# Tuning an antibody against a Chthonomonas ferredoxin subunit

The target is a Chthonomonas protein annotated as "ferredoxin subunits of nitrite reductase and ring-hydroxylating dioxygenases."

Target sequence: MQWRRVAVAQMADLLPGRGLTVSLNEERECTLFLHEGRCYAVGSLCPHQNAPLCNGYLEEGEILVCRRHGFRFSLQTGECLTIGGYGIPTYPVEIEEASGTIFVSFLDDLS

Starting antibody Fv: VH: QVQLKQSGPGLVQPSQSLSITCTVSGFSLTDVGVHWVRQSPGKGLEWLGVIWIDGSTSYNTPFTSRLSINKDNSKSQVFFKMNSLQSNDTAIYYCARGGIDSYSKMRYWGQGTLVTVSA VL: DILLTQSPVILSVSPGERVSFSCRASQSIGNYLHWYQQRTNGSPRLLIKYTSTLADGIPSRFSGSGSGTDFTLSINSVESEDIADYYCQQADDDPLTFGAGTKLELK

Here is the predicted structure of the unmutated complex.
Amino acid sequence: MQWRRVAVAQMADLLPGRGLTVSLNEERECTLFLHEGRCYAVGSLCPHQNAPLCNGYLEEGEILVCRRHGFRFSLQTGECLTIGGYGIPTYPVEIEEASGTIFVSFLDDLS
Amino acid sequence: QVQLKQSGPGLVQPSQSLSITCTVSGFSLTDVGVHWVRQSPGKGLEWLGVIWIDGSTSYNTPFTSRLSINKDNSKSQVFFKMNSLQSNDTAIYYCARGGIDSYSKMRYWGQGTLVTVSA
Amino acid sequence: DILLTQSPVILSVSPGERVSFSCRASQSIGNYLHWYQQRTNGSPRLLIKYTSTLADGIPSRFSGSGSGTDFTLSINSVESEDIADYYCQQADDDPLTFGAGTKLELK
Repeated sequence: MQWRRVAVAQMADLLPGRGLTVSLNEERECTLFLHEGRCYAVGSLCPHQNAPLCNGYLEEGEILVCRRHGFRFSLQTGECLTIGGYGIPTYPVEIEEASGTIFVSFLDDLS
Repeated sequence: QVQLKQSGPGLVQPSQSLSITCTVSGFSLTDVGVHWVRQSPGKGLEWLGVIWIDGSTSYNTPFTSRLSINKDNSKSQVFFKMNSLQSNDTAIYYCARGGIDSYSKMRYWGQGTLVTVSA
Repeated sequence: DILLTQSPVILSVSPGERVSFSCRASQSIGNYLHWYQQRTNGSPRLLIKYTSTLADGIPSRFSGSGSGTDFTLSINSVESEDIADYYCQQADDDPLTFGAGTKLELK
């Protein structure tokens, strides 16, 4: 496995109040959320029955709420605040200031 | 080379059961879910359900009472069973691989199994 | 269930022409729309994921656009190998649903 940094979107592409799912590589993706001026990148699936997180909603305190059963996740840590033992991955995000380009870093499974 | 190869019967009597085996290669059933979709002249493409990496399933509501999807990770096989078939269940049935960490895009599809339910 | 309405039912074009396919959703689905191609006797083939991202191996003459409820697939110069049925699929909520398709044929 090797860390990779990929350009995934422009800040202008972010959807207010909704996730934006982007590709990390051919097989992997993550979902971007804009919350109070900050961009977060998290896994796209709720670990409870793989519900999509892209249509989740944001609460105060940087919390993502899955629509299916209301599980709440920290955007900062990925920790499930509803039930222990659940989490979603989080990914480092960098914004290139001059261009508005969003970069995400992840551990790639090189073949 | 990702492949999904389907088996199963071509002709089924009314009220009988349909069984299709989807044998996969080039990936592990512990890494991605497998979806089932059918295609008929009357209803087009219709999502039937999915089996996730942990073996849990989600079924489209009209099929919950008669659809069962199971798998054997060590044999790289997914088993589709649907009971109580009627003539309007005549369709091509597909298994399709989902994406890693992806909800719903179906990138790789089996060749399809034509199922005809006799009148 | 989220209904996807594709129009027109049939597109008739000559090679080299630009063509556009419409898909409209019964509610907002963000960018969670995929496009598939299906040639005669073939399985569906993923063309476009998440509205506008080309799947690997798909020629650059294909493109996708839209958001919310209105989505478009375009081929900027149709080739004979593009003759097929085209389907949209939403990925926003269960159950996953498909449009009824648009058939692309040669004049």

Every structure described here, and every gain or loss, is computed rather than measured.

## CDR-H3 and the light-chain loops

What does H:D101T do by replacing an acid in CDR-H3 with neutral threonine? (H: and L: mark the antibody's heavy and light chains, each numbered sequentially; target residues have no prefix.) The starting design has no reliable placement on the target, so its contacts are unknown.

Result: The mutation is computed to be unfavorable, and the placement stays uncertain. The starting sequence remains the working design.

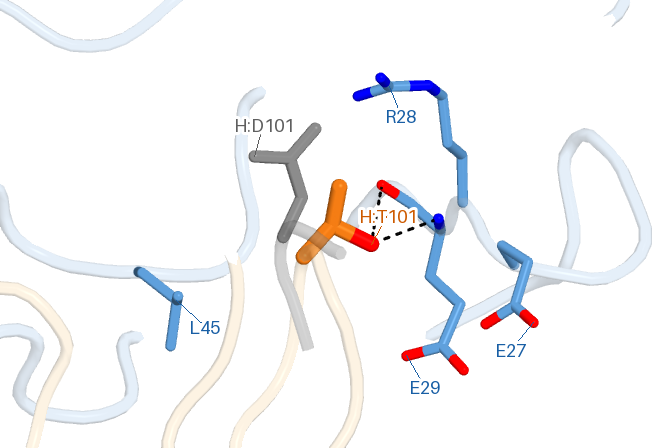
H:D101T is shown with target E27, R28, E29 and L45, with the old side chain gray, the new one orange and target residues blue. The close-ups each come from a single predicted structure, whose polar contacts are dashed; the description keeps to bonds found in a majority of the models.

What if H:S102F and H:Y103E shift an aromatic ring along CDR-H3 and add an acid, while L:D92H removes an acid from CDR-L3?

Result: The modelled interface deteriorates, with no dependable contacts to explain why.

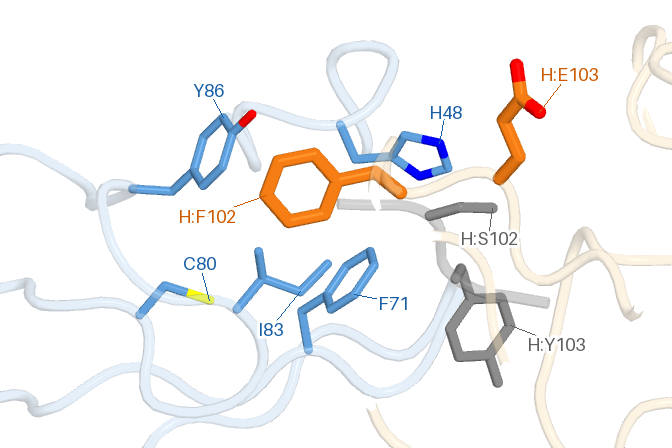
H:S102F and H:Y103E appear with target H48, F71 and Y86, the old binder overlaid on the new pose.

Does L:G30N help by giving a flexible CDR-L1 position an amide side chain?

Result: This variant fares worse in the model and still lacks a settled position.

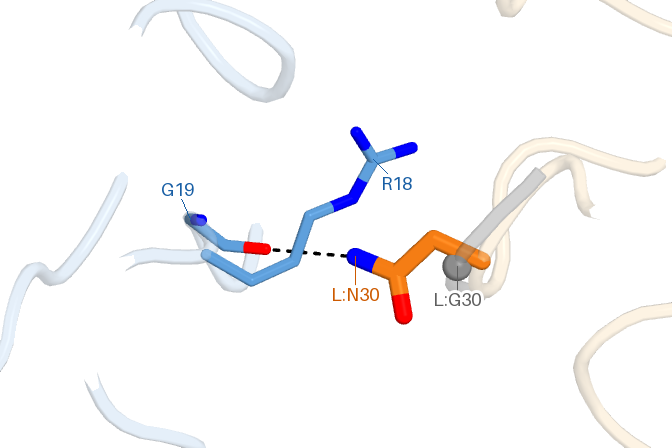
L:G30N is shown with target R18 and G19.

How about H:R97K, which keeps the positive charge at the base of CDR-H3 but offers fewer hydrogen-bond donors?

Result: Conservative as it is, the swap is computed to be unfavorable. The structure is too uncertain to suggest a cause.

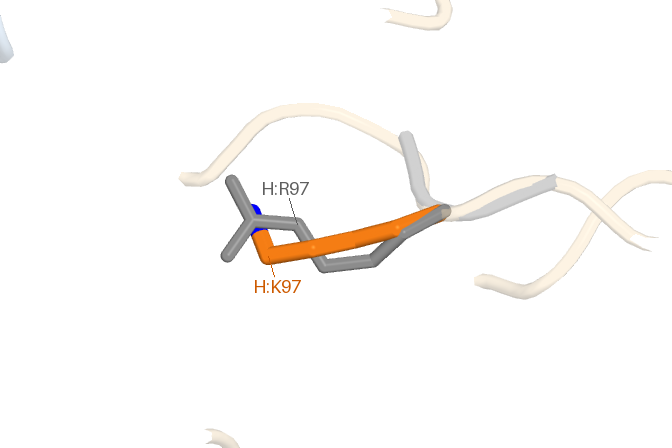
H:R97K is shown with the old binder overlaid on the new pose and no target residue close enough to draw.

What follows when H:S102Y adds a ring, and L:I29Q and L:D92Q put glutamines in two light-chain loops?

Result: Together they worsen the modelled interface, and their separate effects cannot be told apart.

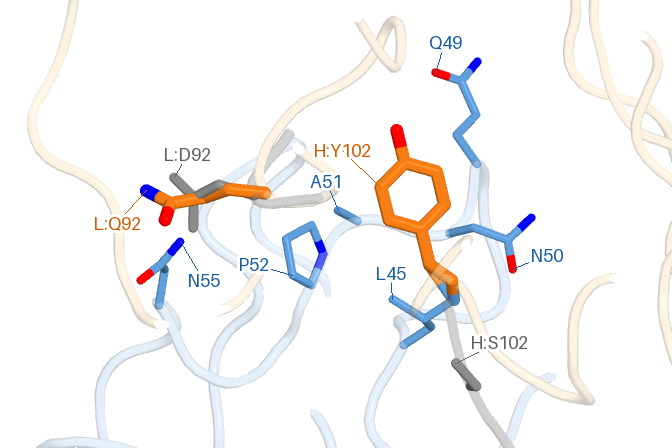
H:S102Y and L:D92Q appear with target L45, N50, P52 and N55, the old binder overlaid on the new pose.

Is H:D101N, which keeps aspartate's shape without its charge, useful?

Result: Like threonine, asparagine is computed to be unfavorable. Neutralizing this position is apparently not enough.

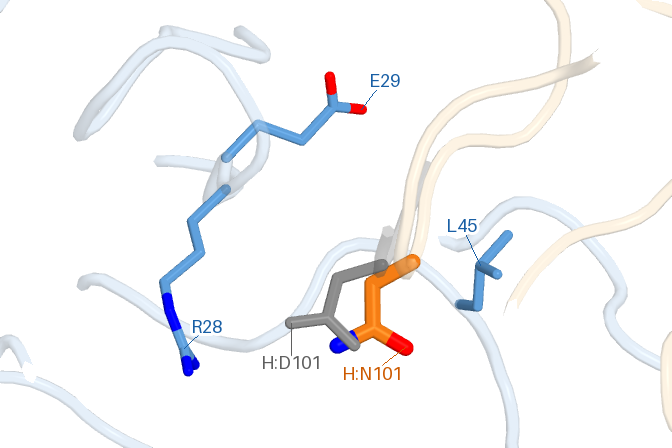
H:D101N is shown with target R28, E29 and L45.

What comes of L:Y50E, trading a CDR-L2 aromatic ring for an acid?

Result: The modelled interface deteriorates, again without a trustworthy pose.

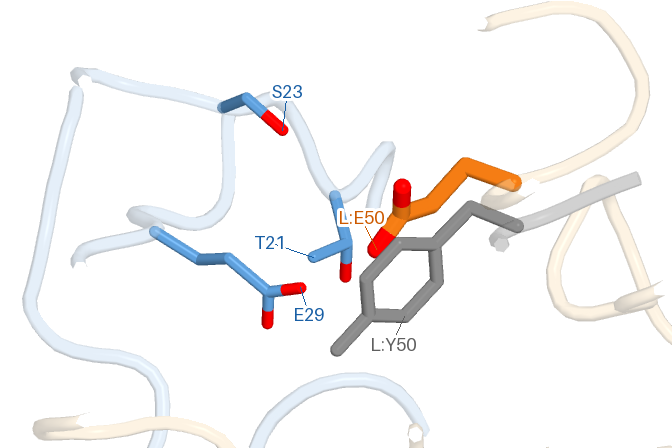
L:Y50E is shown with target T21, S23 and E29.

How does H:D101T fare alongside L:Y32Q and L:D92Y, which remove a ring from CDR-L1 and add one to CDR-L3?

Result: The modelled interface improves, and this variant, which has a well-defined pose, becomes the working design. H:T101 rests against target R28 and hydrogen-bonds to the backbone and side chain of E29. L:Q32 hydrogen-bonds to T21 and touches C54. L:Y92 lies against C54 and N55, its backbone bonding to N55. Since H:D101T alone is unfavorable, the gain presumably needs at least one of the light-chain mutations.

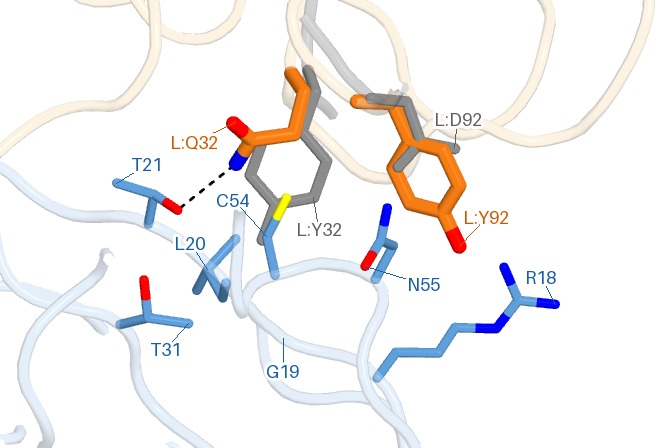
L:Y32Q and L:D92Y are shown with target T21, C54 and N55.

## CDR-L1 and neighboring loops

What does L:G30N do in this background, where the glycine makes no consistent target contact?

Result: This time it is computed to be favorable and is kept. L:N30 hydrogen-bonds to the backbones of target G19 and C54, although L:Y92 loses its packing against C54. The amide probably pays off only once other contacts hold it near its partners.

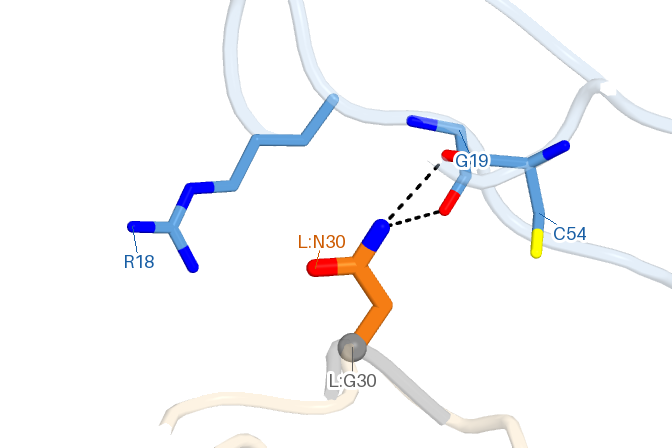
L:G30N is shown with target R18, G19 and C54.

H:T101 engages target R28 and E29, L:N31 touches L20 and bonds to the T21 backbone, and L:Y92 meets N55. What if all three become more hydrophobic through H:T101V, L:N31Y and L:Y92L?

Result: The modelled interface deteriorates sharply, and the antibody can no longer be placed reliably. Valine lacks threonine's hydroxyl and tyrosine lacks asparagine's amide, so lost hydrogen bonds may contribute, but no single mutation can be blamed from this variant.

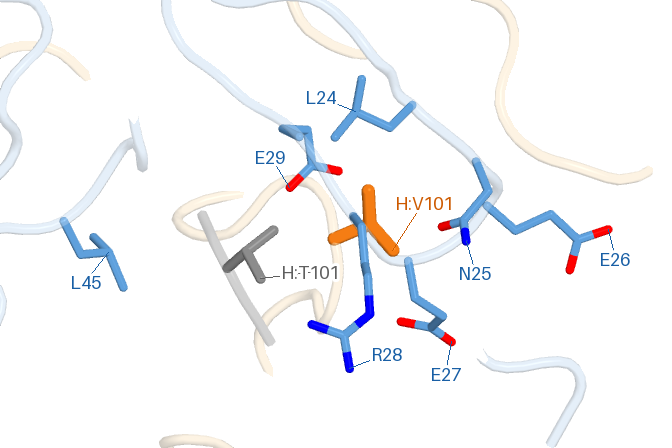
H:T101V appears with target E27, R28 and E29, the variant overlaid on the earlier design's pose.

How does L:N30D change things, putting an acid in place of the amide that bonds to the G19 and C54 backbones?

Result: It is computed to be unfavorable, so asparagine stays. L:D30 forms a salt bridge with target R18 but gives up both backbone bonds. Aspartate's charged side chain cannot donate hydrogen bonds, which likely costs more than the charge pairing returns.

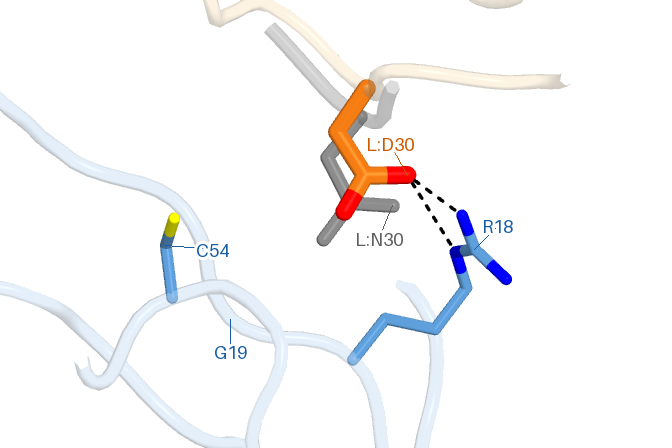
L:N30D is shown with target R18, G19 and C54.

L:S28 hydrogen-bonds to target R18. What happens when L:S28H puts a ring there?

Result: The modelled interface improves greatly, and the mutation joins the working design. Histidine keeps a hydrogen bond to R18 and also lies against it, while L:N30 gains packing with the same arginine. A flat, polar ring plausibly suits arginine by offering both a surface and a bonding partner.

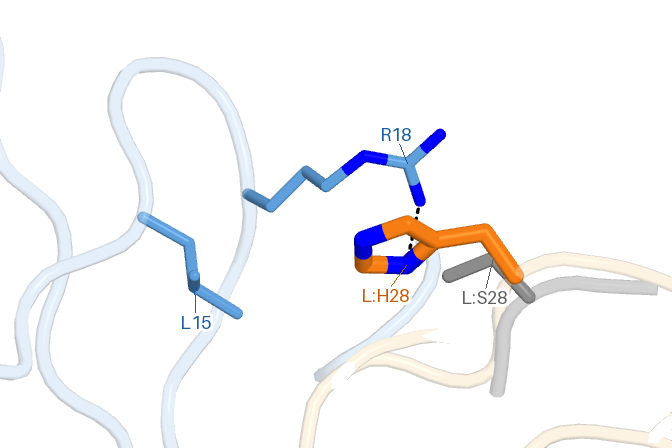
L:S28H is shown with target L15 and R18.

## CDR-H3 and CDR-L3

H:G99 has no persistent target contact, L:A91 grazes C54, and L:D94 forms a salt bridge with R68. What is the effect of combining H:G99P, L:A91G and L:D94E?

Result: The combination is computed to be strongly unfavorable and is dropped. Both light-chain positions keep their contacts. H:P99 touches target E27, H:I100 gains hydrogen bonds to E27, and L:Y50 gains one to E29. However, H:T101 and H:S102 each lose a bond to E29, and L:K49 loses its bond to the E26 backbone. Proline may reshape CDR-H3 at a cost, though its effect is not isolated.

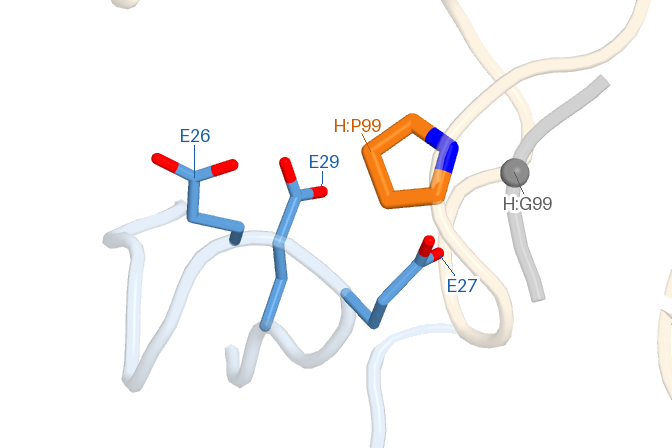
H:G99P is shown with target E26, E27 and E29.

H:I100 rests on target E27, H:T101 holds R28 and E29, and L:H28 lies against R18. How does H:I100K fare together with the reversions H:T101D and L:H28S?

Result: The modelled interface deteriorates markedly, leaving the working design unchanged. H:K100 touches R28 and makes a backbone bond with E27. H:D101 forms a salt bridge with R28 but sits near the negative charge of E29. L:S28 keeps its hydrogen bond without the packing. Although H:W52 and H:S104 gain contacts, H:S102, L:N30 and L:K49 lose hydrogen bonds. Charge repulsion and the missing histidine are both plausible causes.

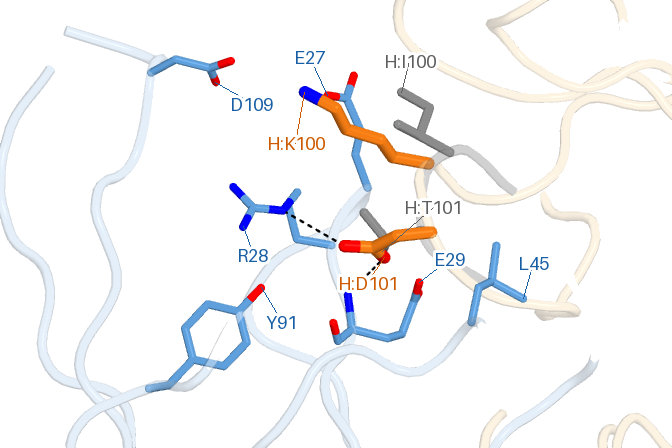
H:T101D and H:I100K are shown with target E27, R28, E29 and L45.

L:Y92 lies against target N55 and bonds to it through its own backbone. What does L:Y92L do alone?

Result: This mutation is computed to be highly unfavorable and is not kept. Leucine only brushes C54 and N55, and L:N30 loses its hydrogen bond and packing with R18. The tyrosine appears to support CDR-L1 as well as its own contact.

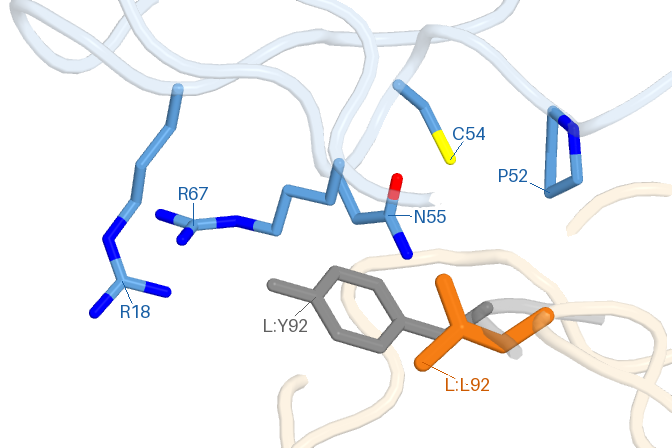
L:Y92L is shown with target R18, C54 and N55.

## The whole interface

The best design carries H:D101T, L:S28H, L:G30N, L:Y32Q and L:D92Y. Its interface is confidently modelled and predicted to be far better than that of the start.

Final sequence: VH: QVQLKQSGPGLVQPSQSLSITCTVSGFSLTDVGVHWVRQSPGKGLEWLGVIWIDGSTSYNTPFTSRLSINKDNSKSQVFFKMNSLQSNDTAIYYCARGGITSYSKMRYWGQGTLVTVSA VL: DILLTQSPVILSVSPGERVSFSCRASQHINNQLHWYQQRTNGSPRLLIKYTSTLADGIPSRFSGSGSGTDFTLSINSVESEDIADYYCQQAYDDPLTFGAGTKLELK

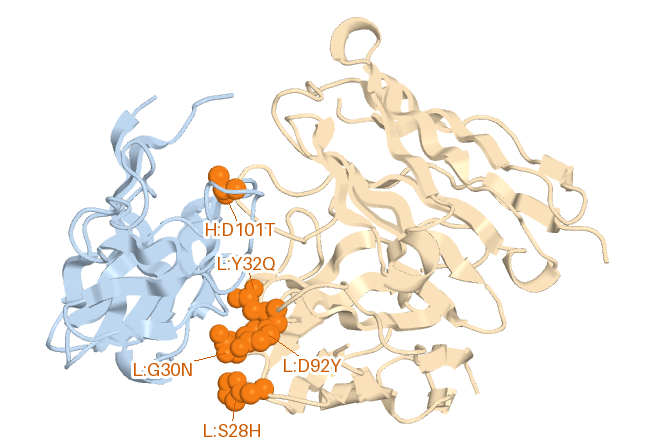
The final complex shows the target in pale blue, the binder in pale orange and the mutated side chains as orange spheres.

Around target R18, G19, T21, C54 and N55, the predictions favor polar rings and amides: histidine at L:28 against R18, asparagine at L:30 for the target backbone, and tyrosine at L:92 against N55. Single mutations support each of these choices. L:N31 and L:Q32 bond to T21, though they are tested only in combinations.

At target E26 through E29, the favored design places a small, neutral hydrogen-bonding residue at H:101, backed by salt bridges from H:R97 to E27, H:K105 to E29, and H:R107 to E26 and E27. Elsewhere, L:D94 pairs with R68.

The predictions argue against aspartate at L:30 and leucine at L:92 and, less directly, against proline at H:99 or valine or aspartate at H:101 in this pose. They favor preserving the hydrogen-bond network over trading it for a new salt bridge.